The target was an ester cyclase from Ktedonobacterales, or possibly one domain of it. The site combined the start of its N-terminal helix with a nearby strand that offered hydrophobic side chains, acidic side chains and backbone for hydrogen bonding.

Target sequence: MKKSELVRLLYEEVLNKGRLELLDELFAAQFVDHSTPEQPCGPAGVRQYIEELRRGFPDLRVVVEDVITEGEKLVVRTTWQGTHLGLYEGHEPDGRQALRSMIQIFVVRDGRLSEEWNEGEGLLDS

The starting binder was a 122-residue nanobody: EVQLQASGGGLVQAGGSLRLSCAASGSSFDIFGWAWYRQSPGKERELVAKSNDISTKYADSVKGRFTISNDAAKNTVDLQMNSLKPEDTAVYYCNALLWIEDDDDDDVGNVWGQGTQVTVSS

Predicted starting complex, target first:
């Protein structure tokens, strides 16, 4: 899968529309998010993360601001926004709006996302 | 290789309107984001408007007066500028984010047009 298709499907279809059935096509079976060491490897860990995120912020919207490519590396700078309307990371919802910048660095192998690092504040950080 | 050509600048009286246009040309590209920036003498380049498939954003100083729009079939972006003020005087630049196919993979290009002068007289 080309990097353009990976970006389109991950952000537009999965994160913004909740099409979690696409995760097996997007992520390698041994995918690791190095910035979230407790996450189970592969699509199952990604599903768990996104399900929790969308439960906490059912109006979640991610905007792709910038994309940089170099060899196997795919870097995506994004803006994340939503309203805290559900339980998230052990915190009851307070109706506060969140707006955060994130940078995600991926390694792409065999047309799938294989590794990730990310930087930015969490949606509940002040 | 991909090139952007901006046009539509000029001299206009305060309160008037201008429409800037920017066209992309080249081979094997797919644009996923457009922006307009401007630069006044002695100042840093600032974002005026940006648009992608998901959202549109404007600088506070132009909200309600300027409208960004694009035509995917023509690979063009426009900036409609109404109620122009002398402080809108600047060189305006278009910018595109695009996928470029090269060999067996795709890469991201970030391409800038040449500036077009907009001068608003009192």
């Amino acid at each position: 899968m080309k990097k353009s298709e990976l970006v389109r499907l991950l952000y537009e279809e999965v994160l913004n529309k909740g099409r979690l059935e696409l995760l097996d096509e997007l992520f390698a079976a041994q995918f690791v998010d190095h910035s979230t060491p407790e996450q189970p490897c592969g699509p199952a860990g990604v599903r768990q993360y996104i399900e929790e995120l969308r439960r906490g912020f059912p109006d979640l919207r991610v905007v792709v601001e910038d994309v940089i490519t170099e060899g196997e590396k795919l870097v995506v700078r994004t803006t994340w926004q939503g309203t805290h309307l559900g339980l998230y990371e052990g915190h009851e919802p307070d109706g506060r709006q969140a707006l955060r910048s994130m940078i995600q660095i991926f390694v792409v192998r065999d047309g799938r996302l294989s590794e990730e690092w990310n930087e930015g504040e969490g949606l509940l950080d002040s | 290789e991909v090139q952007l050509q901006a046009s539509g600048g000029g001299l206009v009286q305060a309160g008037g309107s201008l429409r800037l246009s920017c066209a992309a040309s080249g081979s094997s590209f797919d644009i996923f984001g457009w922006a307009w920036y401007r630069q006044s003498p002695g100042k840093e380049r600032e974002l005026v408007a940006k648009s992608n498939d998901i959202s549109t954003k404007y600088a506070d100083s132009v909200k309600g007066r300027f409208t960004i729009s694009n035509d995917a079939a023509k690979n063009t972006v426009d900036l409609q500028m109404n109620s122009l003020k002398p402080e809108d005087t600047a060189v305006y630049y278009c910018n595109a984010l695009l996928w470029i196919e090269d060999d067996d993979d795709d890469d991201v290009g970030n391409v800038w047009g040449q500036g077009t002068q907009v001068t608003v007289s009192s």

Numbering runs sequentially along each chain, without an antibody scheme. The binder's CDR3 loop reached the target's Lys2, Lys3, Ser4 and Val7 at the helix end, and Val67 and Thr69 on the strand. CDR1 also touched Val67, while CDR2 lay along target residues Val63 to Glu65. Nothing here was measured: every structure and outcome is a prediction.

## Trial 1: positions 30 and 97

In p.Asp30Thr/p.Leu97Asn, the outgoing CDR1 aspartate had no steady target contact, and the CDR3 leucine only grazed the target's Glu65 and Asp66. Computationally, this binder bound far more favorably than the starting one, and it became the working design.

Thr30 made no steady contact either, and Asn97 just brushed Asp66. The binder's Asp53 also no longer sat near the target's like-charged Glu12. An amide may suit this acidic stretch better than leucine, but the contacts hardly explain so large a gain, and neither edit was tested alone.

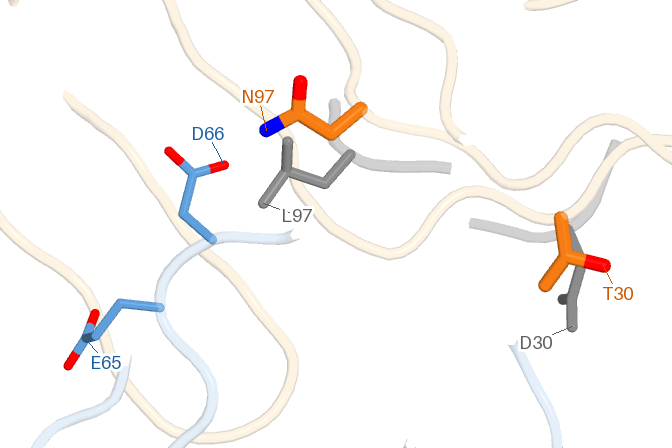
The p.Asp30Thr/p.Leu97Asn edits with target Glu65 and Asp66, showing old side chains in gray, new ones in orange and target residues in blue. Here and below, any dashes link polar atoms that lie close in one sampled model; the discussion ignores those that don't recur across predictions.

## Trial 2: position 99

The edit p.Trp99Arg replaced a CDR3 ring that packed against the target's Lys3, Ser4, Val7, Val67 and Thr69. Once it was made, the predicted interaction was severely undermined.

No reliable pose emerged. Arginine probably could not replace a broad ring bridging helix and strand, and it brought positive charge toward Lys3.

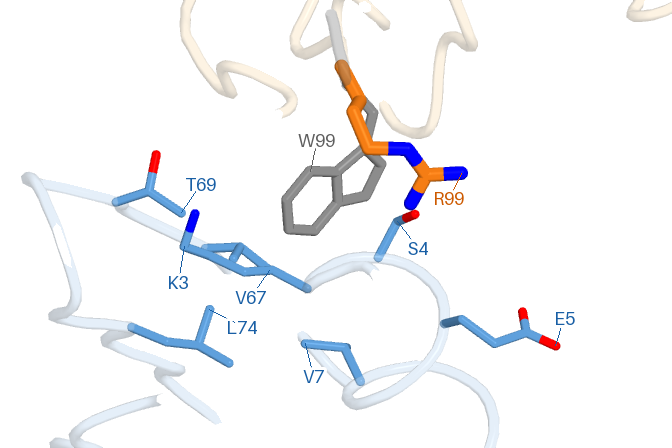
The p.Trp99Arg variant laid onto the earlier pose, near target Lys3, Ser4, Val7, Val67 and Thr69.

## Trial 3: position 106

Next came p.Asp106Trp. This CDR3 aspartate rested against the target's Lys2 and Lys3, and hydrogen-bonded to the backbone of Lys3 and Ser4 and to the Ser4 side chain. The edit seemed to leave predicted affinity far lower.

The binder's placement became uncertain. A short carboxylate is well suited to capping the exposed backbone NH groups at the start of a helix, a job tryptophan cannot do.

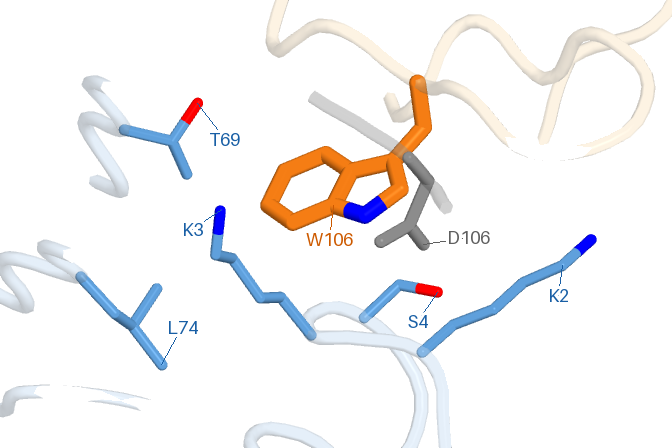
The p.Asp106Trp edit with target Lys2, Lys3, Ser4 and Thr69.

## Trial 4: positions 31 and 107

The pair p.Ile31Val/p.Asp107Asn changed a CDR1 residue with no steady contact and a CDR3 aspartate that formed a salt bridge with target Lys3 and a hydrogen bond with Thr69. As modeled, it enhanced binding, and both edits joined the working design.

Asn107 hydrogen-bonded to both partners and packed against Thr69. Val31 stayed out of contact, and the binder's Trp99 lost touch with Val7. Removing a charge from this very acidic loop may have helped, though the credit cannot be divided between the edits.

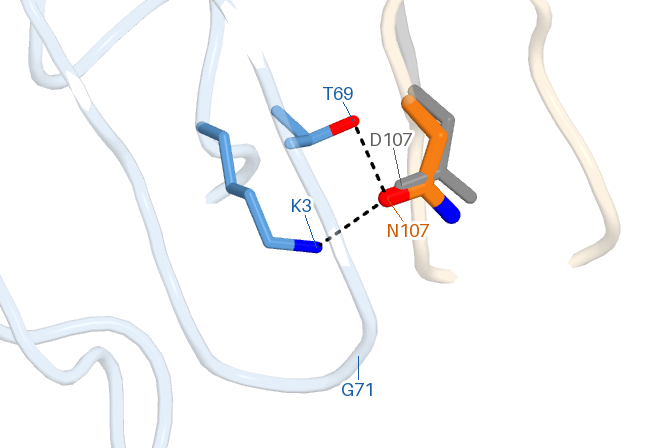
The p.Asp107Asn edit with target Lys3, Thr69 and Gly71.

## Trial 5: positions 103 and 106

In CDR3, p.Asp103Met/p.Asp106Gln altered a residue that barely reached target Lys2, along with the helix-capping aspartate. The predicted consequence for complex formation was a loss.

Met103 found no steady partner. Gln106 kept the hydrogen bonds but stopped packing on Lys3, and the binder's Asn107 lost its Lys3 bond and Thr69 packing. Added packing by its Ile54 and Trp99 did not compensate. Less negative charge beside the target's lysines may have contributed.

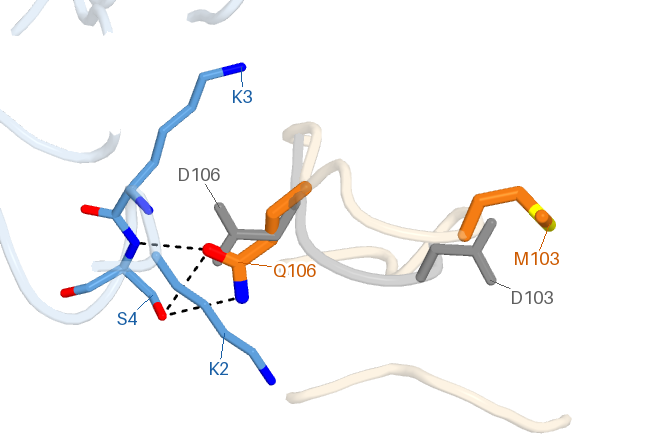
The p.Asp103Met/p.Asp106Gln edits with target Lys2, Lys3 and Ser4.

## Trial 6: position 106

Here p.Asp106Gln stood alone, again replacing the aspartate bonded to target Lys3 and Ser4. The variant behaved as a badly compromised binder in the model.

The pose shifted, leaving Gln106 just skimming Thr69 and costing the binder's Asn107 its hydrogen bonds to Lys3 and Thr69. A longer, neutral side chain seems an unreliable cap. Why it fared less badly alongside Met103 is unclear.

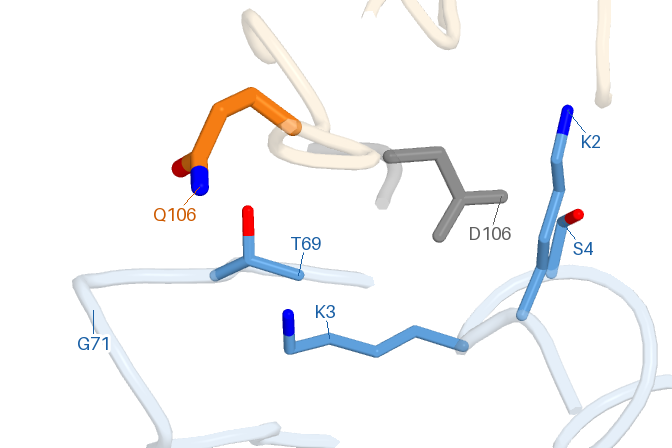
The p.Asp106Gln edit with target Lys2, Lys3, Ser4 and Thr69.

## Trial 7: positions 99 and 105

The edits p.Trp99Leu/p.Asp105Glu changed the ring between helix and strand and lengthened a CDR3 acid salt-bridged to target Lys3. In the computation, this binder compared very unfavorably with the working design.

It had no dependable pose. Glutamate retained the charge, so suspicion falls on leucine's smaller surface, although that edit was not isolated.

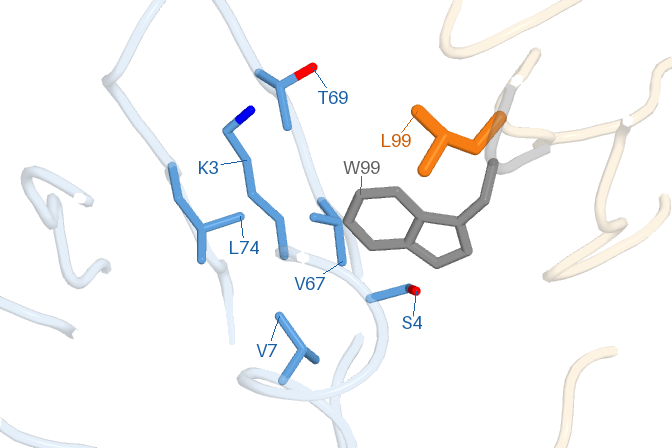
The p.Trp99Leu edit laid onto the earlier pose, near target Lys3, Ser4, Val7, Val67 and Thr69.

## Trial 8: positions 52 and 105

With p.Asn52Leu/p.Asp105Asn, the residues replaced were a CDR2 asparagine lightly touching target Val64 and the aspartate paired with Lys3. The predicted interaction was preserved at about the same level, and neither edit was kept.

Leu52 packed against Val64 and Glu65, while Asn105 exchanged the salt bridge for a hydrogen bond. Either both edits were tolerated or their effects canceled.

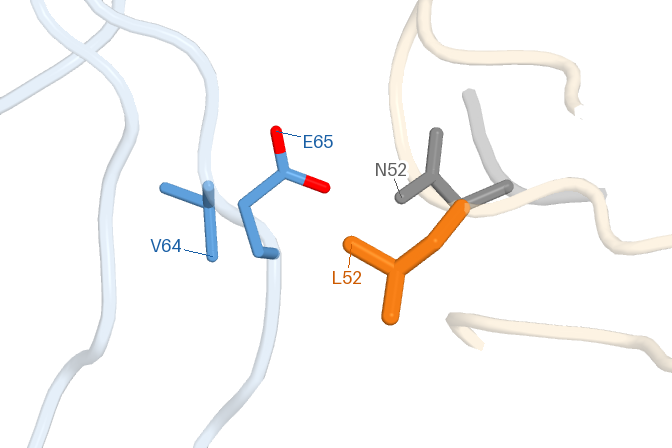
The p.Asn52Leu edit with target Val64 and Glu65.

## Trial 9: positions 57 and 108

The pair p.Lys57Gly/p.Val108Trp removed a CDR2 lysine salt-bridged to target Glu65. It also enlarged a CDR3 valine that packed on Val67 and Thr69 and hydrogen-bonded to Thr69 through its backbone. Affinity was expected to be much lower.

The complex could not be modeled with confidence. Tryptophan may have crowded the strand, and the missing lysine could have added to the damage.

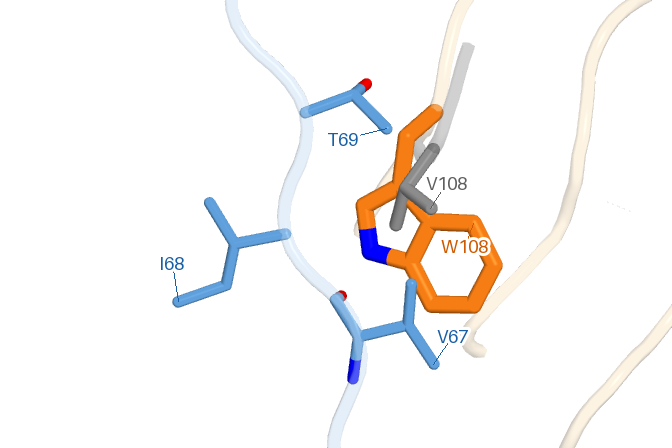
The p.Val108Trp edit laid onto the earlier pose, near target Val67, Ile68 and Thr69.

## Trial 10: position 106

The edit p.Asp106Glu added one methylene to the acid bonded to target Lys3 and Ser4. Modeling suggested that it impaired binding.

Glu106 kept the hydrogen bonds but packed on Ser4 in place of Lys3. Elsewhere the binder lost Asn107's bond to Lys3 and gained contacts with Arg61 and Val7. Charge alone was apparently not enough, and aspartate's shorter reach probably fitted the helix end better.

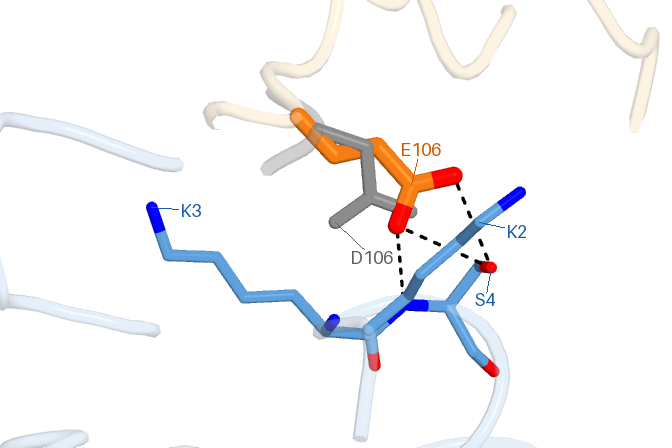
The p.Asp106Glu edit with target Lys2, Lys3 and Ser4.

## Trial 11: positions 32 and 57

In p.Phe32Trp/p.Lys57Asn, the old CDR1 phenylalanine packed on target Val67 and the old lysine paired with Glu65. For complex formation, the prediction was a loss.

Trp32 spread across Val64, Asp66 and Val67, while Asn57 had no steady contact. The binder's Lys50 took up a salt bridge with Glu65 and its Ile54 packed more widely, but Asn107 lost its Lys3 bond. More contact did not mean a better fit, and either edit could have been responsible.

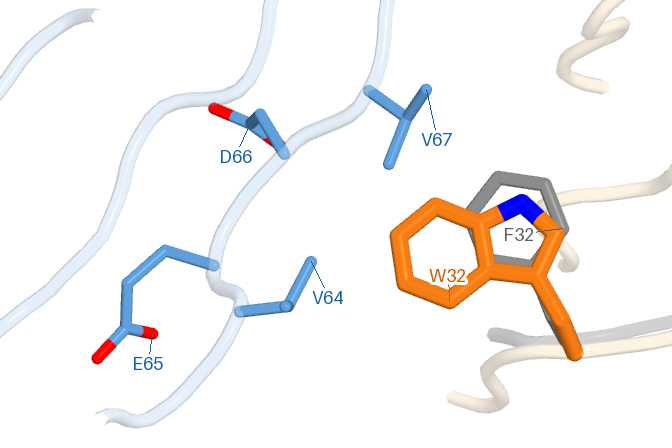
The p.Phe32Trp edit with target Val64, Glu65, Asp66 and Val67.

## Trial 12: positions 32 and 106

The edits p.Phe32Gly/p.Asp106His took away the ring on target Val67 and the carboxylate at Lys3 and Ser4. This variant was predicted to be a much poorer binder.

No convincing pose remained. Glycine offers no side chain for packing and histidine is a poor mimic of aspartate, so both may have mattered.

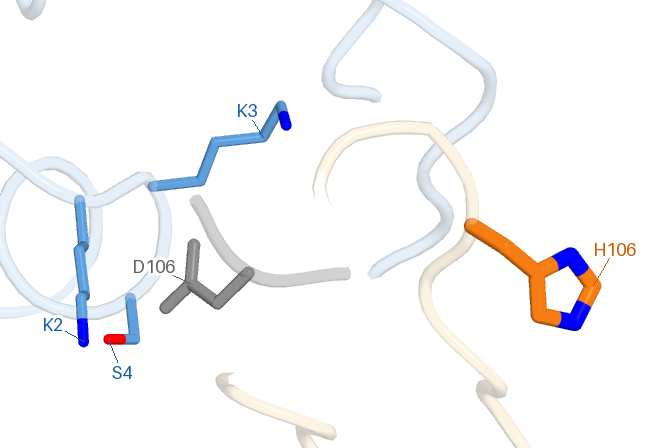
The p.Asp106His edit laid onto the earlier pose, near target Lys2, Lys3 and Ser4.

## Trial 13: positions 32 and 99

Both aromatic residues that packed on target Val67 changed in p.Phe32Ile/p.Trp99Thr. Computed binding was far less favorable than for the working design.

The binder found no clear placement. These smaller, branched side chains probably could not cover the surface that the rings had buried.

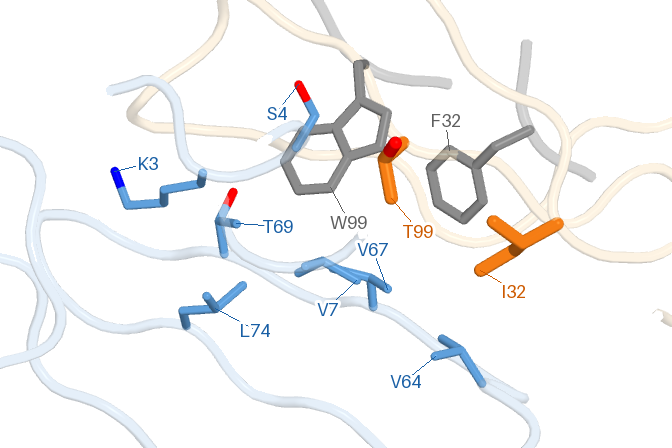
The p.Phe32Ile/p.Trp99Thr edits with target Lys3, Ser4, Val7, Val64, Val67 and Thr69.

## Trial 14: positions 57 and 99

The pair p.Lys57Ala/p.Trp99Ala trimmed both the partner of target Glu65 and the ring spanning helix and strand to methyl groups. With these edits, the modeled interaction was greatly weakened.

The pose was unresolved. Losing Trp99 is the likelier cause, since every variant lacking it fared this badly, whereas one lacking Lys57 had kept a pose.

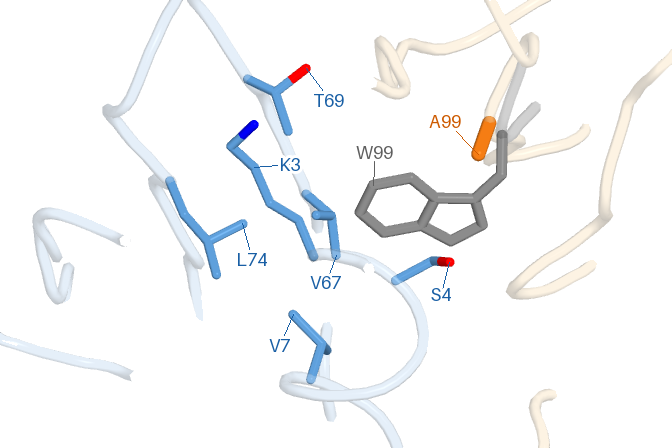
The p.Trp99Ala edit with target Lys3, Ser4, Val7, Val67 and Thr69.

## Trial 15: positions 50 and 106

In p.Lys50Glu/p.Asp106Asn, a CDR2 lysine near the target's like-charged Arg77 became acidic, and the aspartate at Lys3 and Ser4 became neutral. Predicted affinity appeared to fall steeply.

No trustworthy pose was found. Glu50 might have suited Arg77, but it could also have repelled Glu65. Asn106 kept aspartate's size without the charge that probably favors capping.

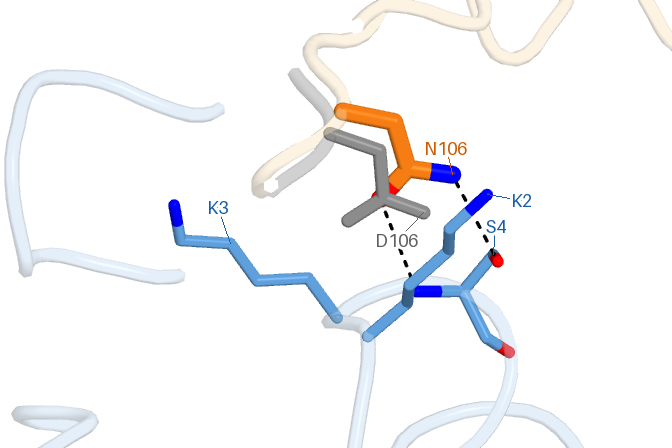
The p.Asp106Asn edit with target Lys2, Lys3 and Ser4.

## Trial 16: positions 104 and 106

The edits p.Asp104Gly/p.Asp106Tyr replaced a CDR3 acid that only grazed target Lys2, together with the capping aspartate. In the model, they severely impaired binding.

The binder had no well-defined position. Tyrosine probably disrupted the cap as tryptophan had, and glycine may have loosened the loop.

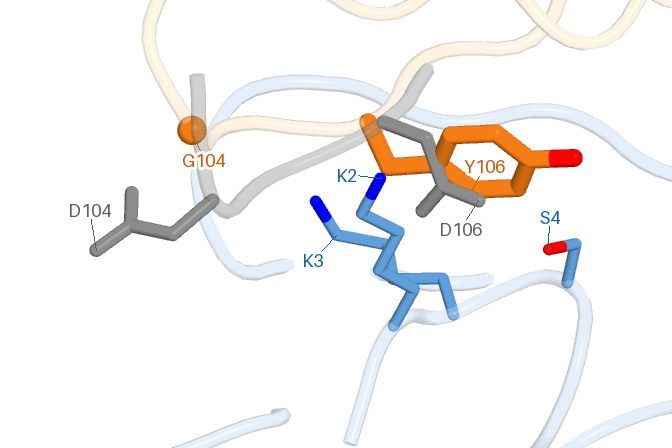
The p.Asp104Gly/p.Asp106Tyr variant laid onto the earlier pose, near target Lys2, Lys3 and Ser4.

## Trial 17: position 108

The edit p.Val108Ala shortened the side chain lying against target Val67 and Thr69. The computed result for complex formation was a gain, and the edit entered the working design.

Ala108 kept the backbone bond to Thr69 and packed on Val67 and Ile68. In the binder's CDR2, Lys50 gained a salt bridge with Glu65, Ile54 a backbone bond to Arg61, and Ser55 packing on Val63, although Asn107 lost its Lys3 bond. The smaller side chain may have let the binder settle closer along the strand.

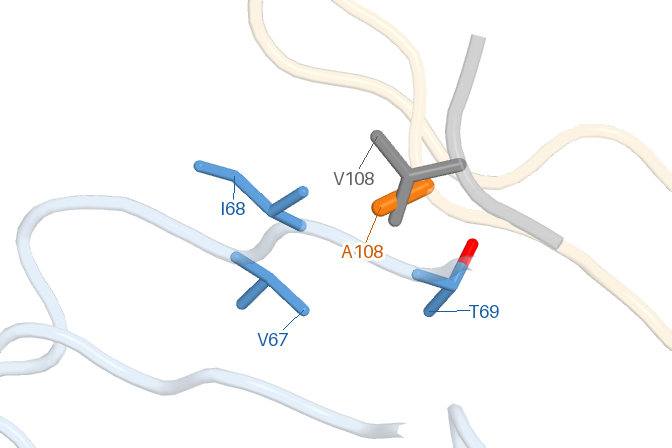
The p.Val108Ala edit with target Val67, Ile68 and Thr69.

## Trial 18: position 108

With p.Ala108Leu, a longer side chain replaced the methyl group against target Val67 and Ile68. The variant behaved as a far weaker binder in the prediction.

It lacked a credible pose. Together with the valine and tryptophan results, this suggests that there was little room beside the backbone bond to Thr69.

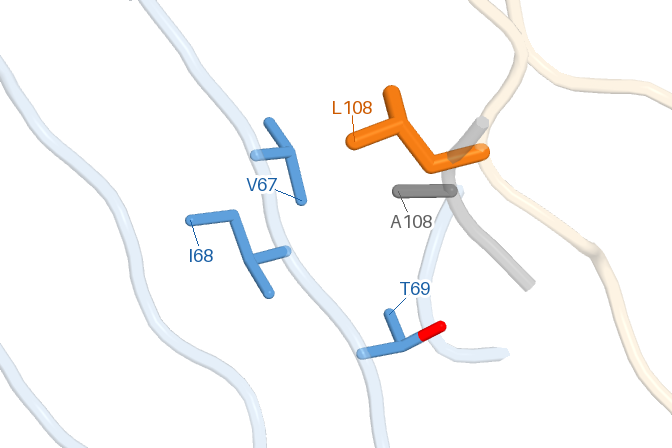
The p.Ala108Leu edit with target Val67, Ile68 and Thr69.

## What the target wants

The best design came from trial 17 and carried p.Asp30Thr/p.Ile31Val/p.Leu97Asn/p.Asp107Asn/p.Val108Ala. It had a confidently modeled interface and was predicted to bind far better than the start.

Final sequence: EVQLQASGGGLVQAGGSLRLSCAASGSSFTVFGWAWYRQSPGKERELVAKSNDISTKYADSVKGRFTISNDAAKNTVDLQMNSLKPEDTAVYYCNANLWIEDDDDDNAGNVWGQGTQVTVSS

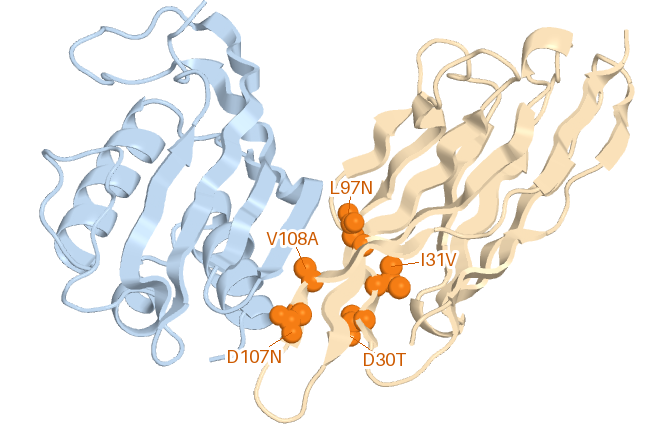
The whole final complex, with the target pale blue, the binder pale orange and side chains that differ from the start as orange spheres.

The predictions favor a binder that holds both the helix start and the strand. In CDR3, they favor tryptophan at 99 to span the two, aspartate at 106 to cap the helix at target Lys3 and Ser4, and alanine at 108 beside the backbone bond to Thr69.

Support is less direct for positions changed only in pairs. The favored design had binder Phe32 on target Val67, Lys50 and Lys57 paired with Glu65, Asn97 hydrogen-bonded to Glu65's backbone and Asp66, and Asn107 bonded to Thr69. Its Glu101 and Asp105 met the target's Lys2 and Lys3, though position 105 appeared to tolerate an amide.

The predictions argue against giving up the ring at 99, adding bulk at 108, or replacing Asp106, even with glutamate.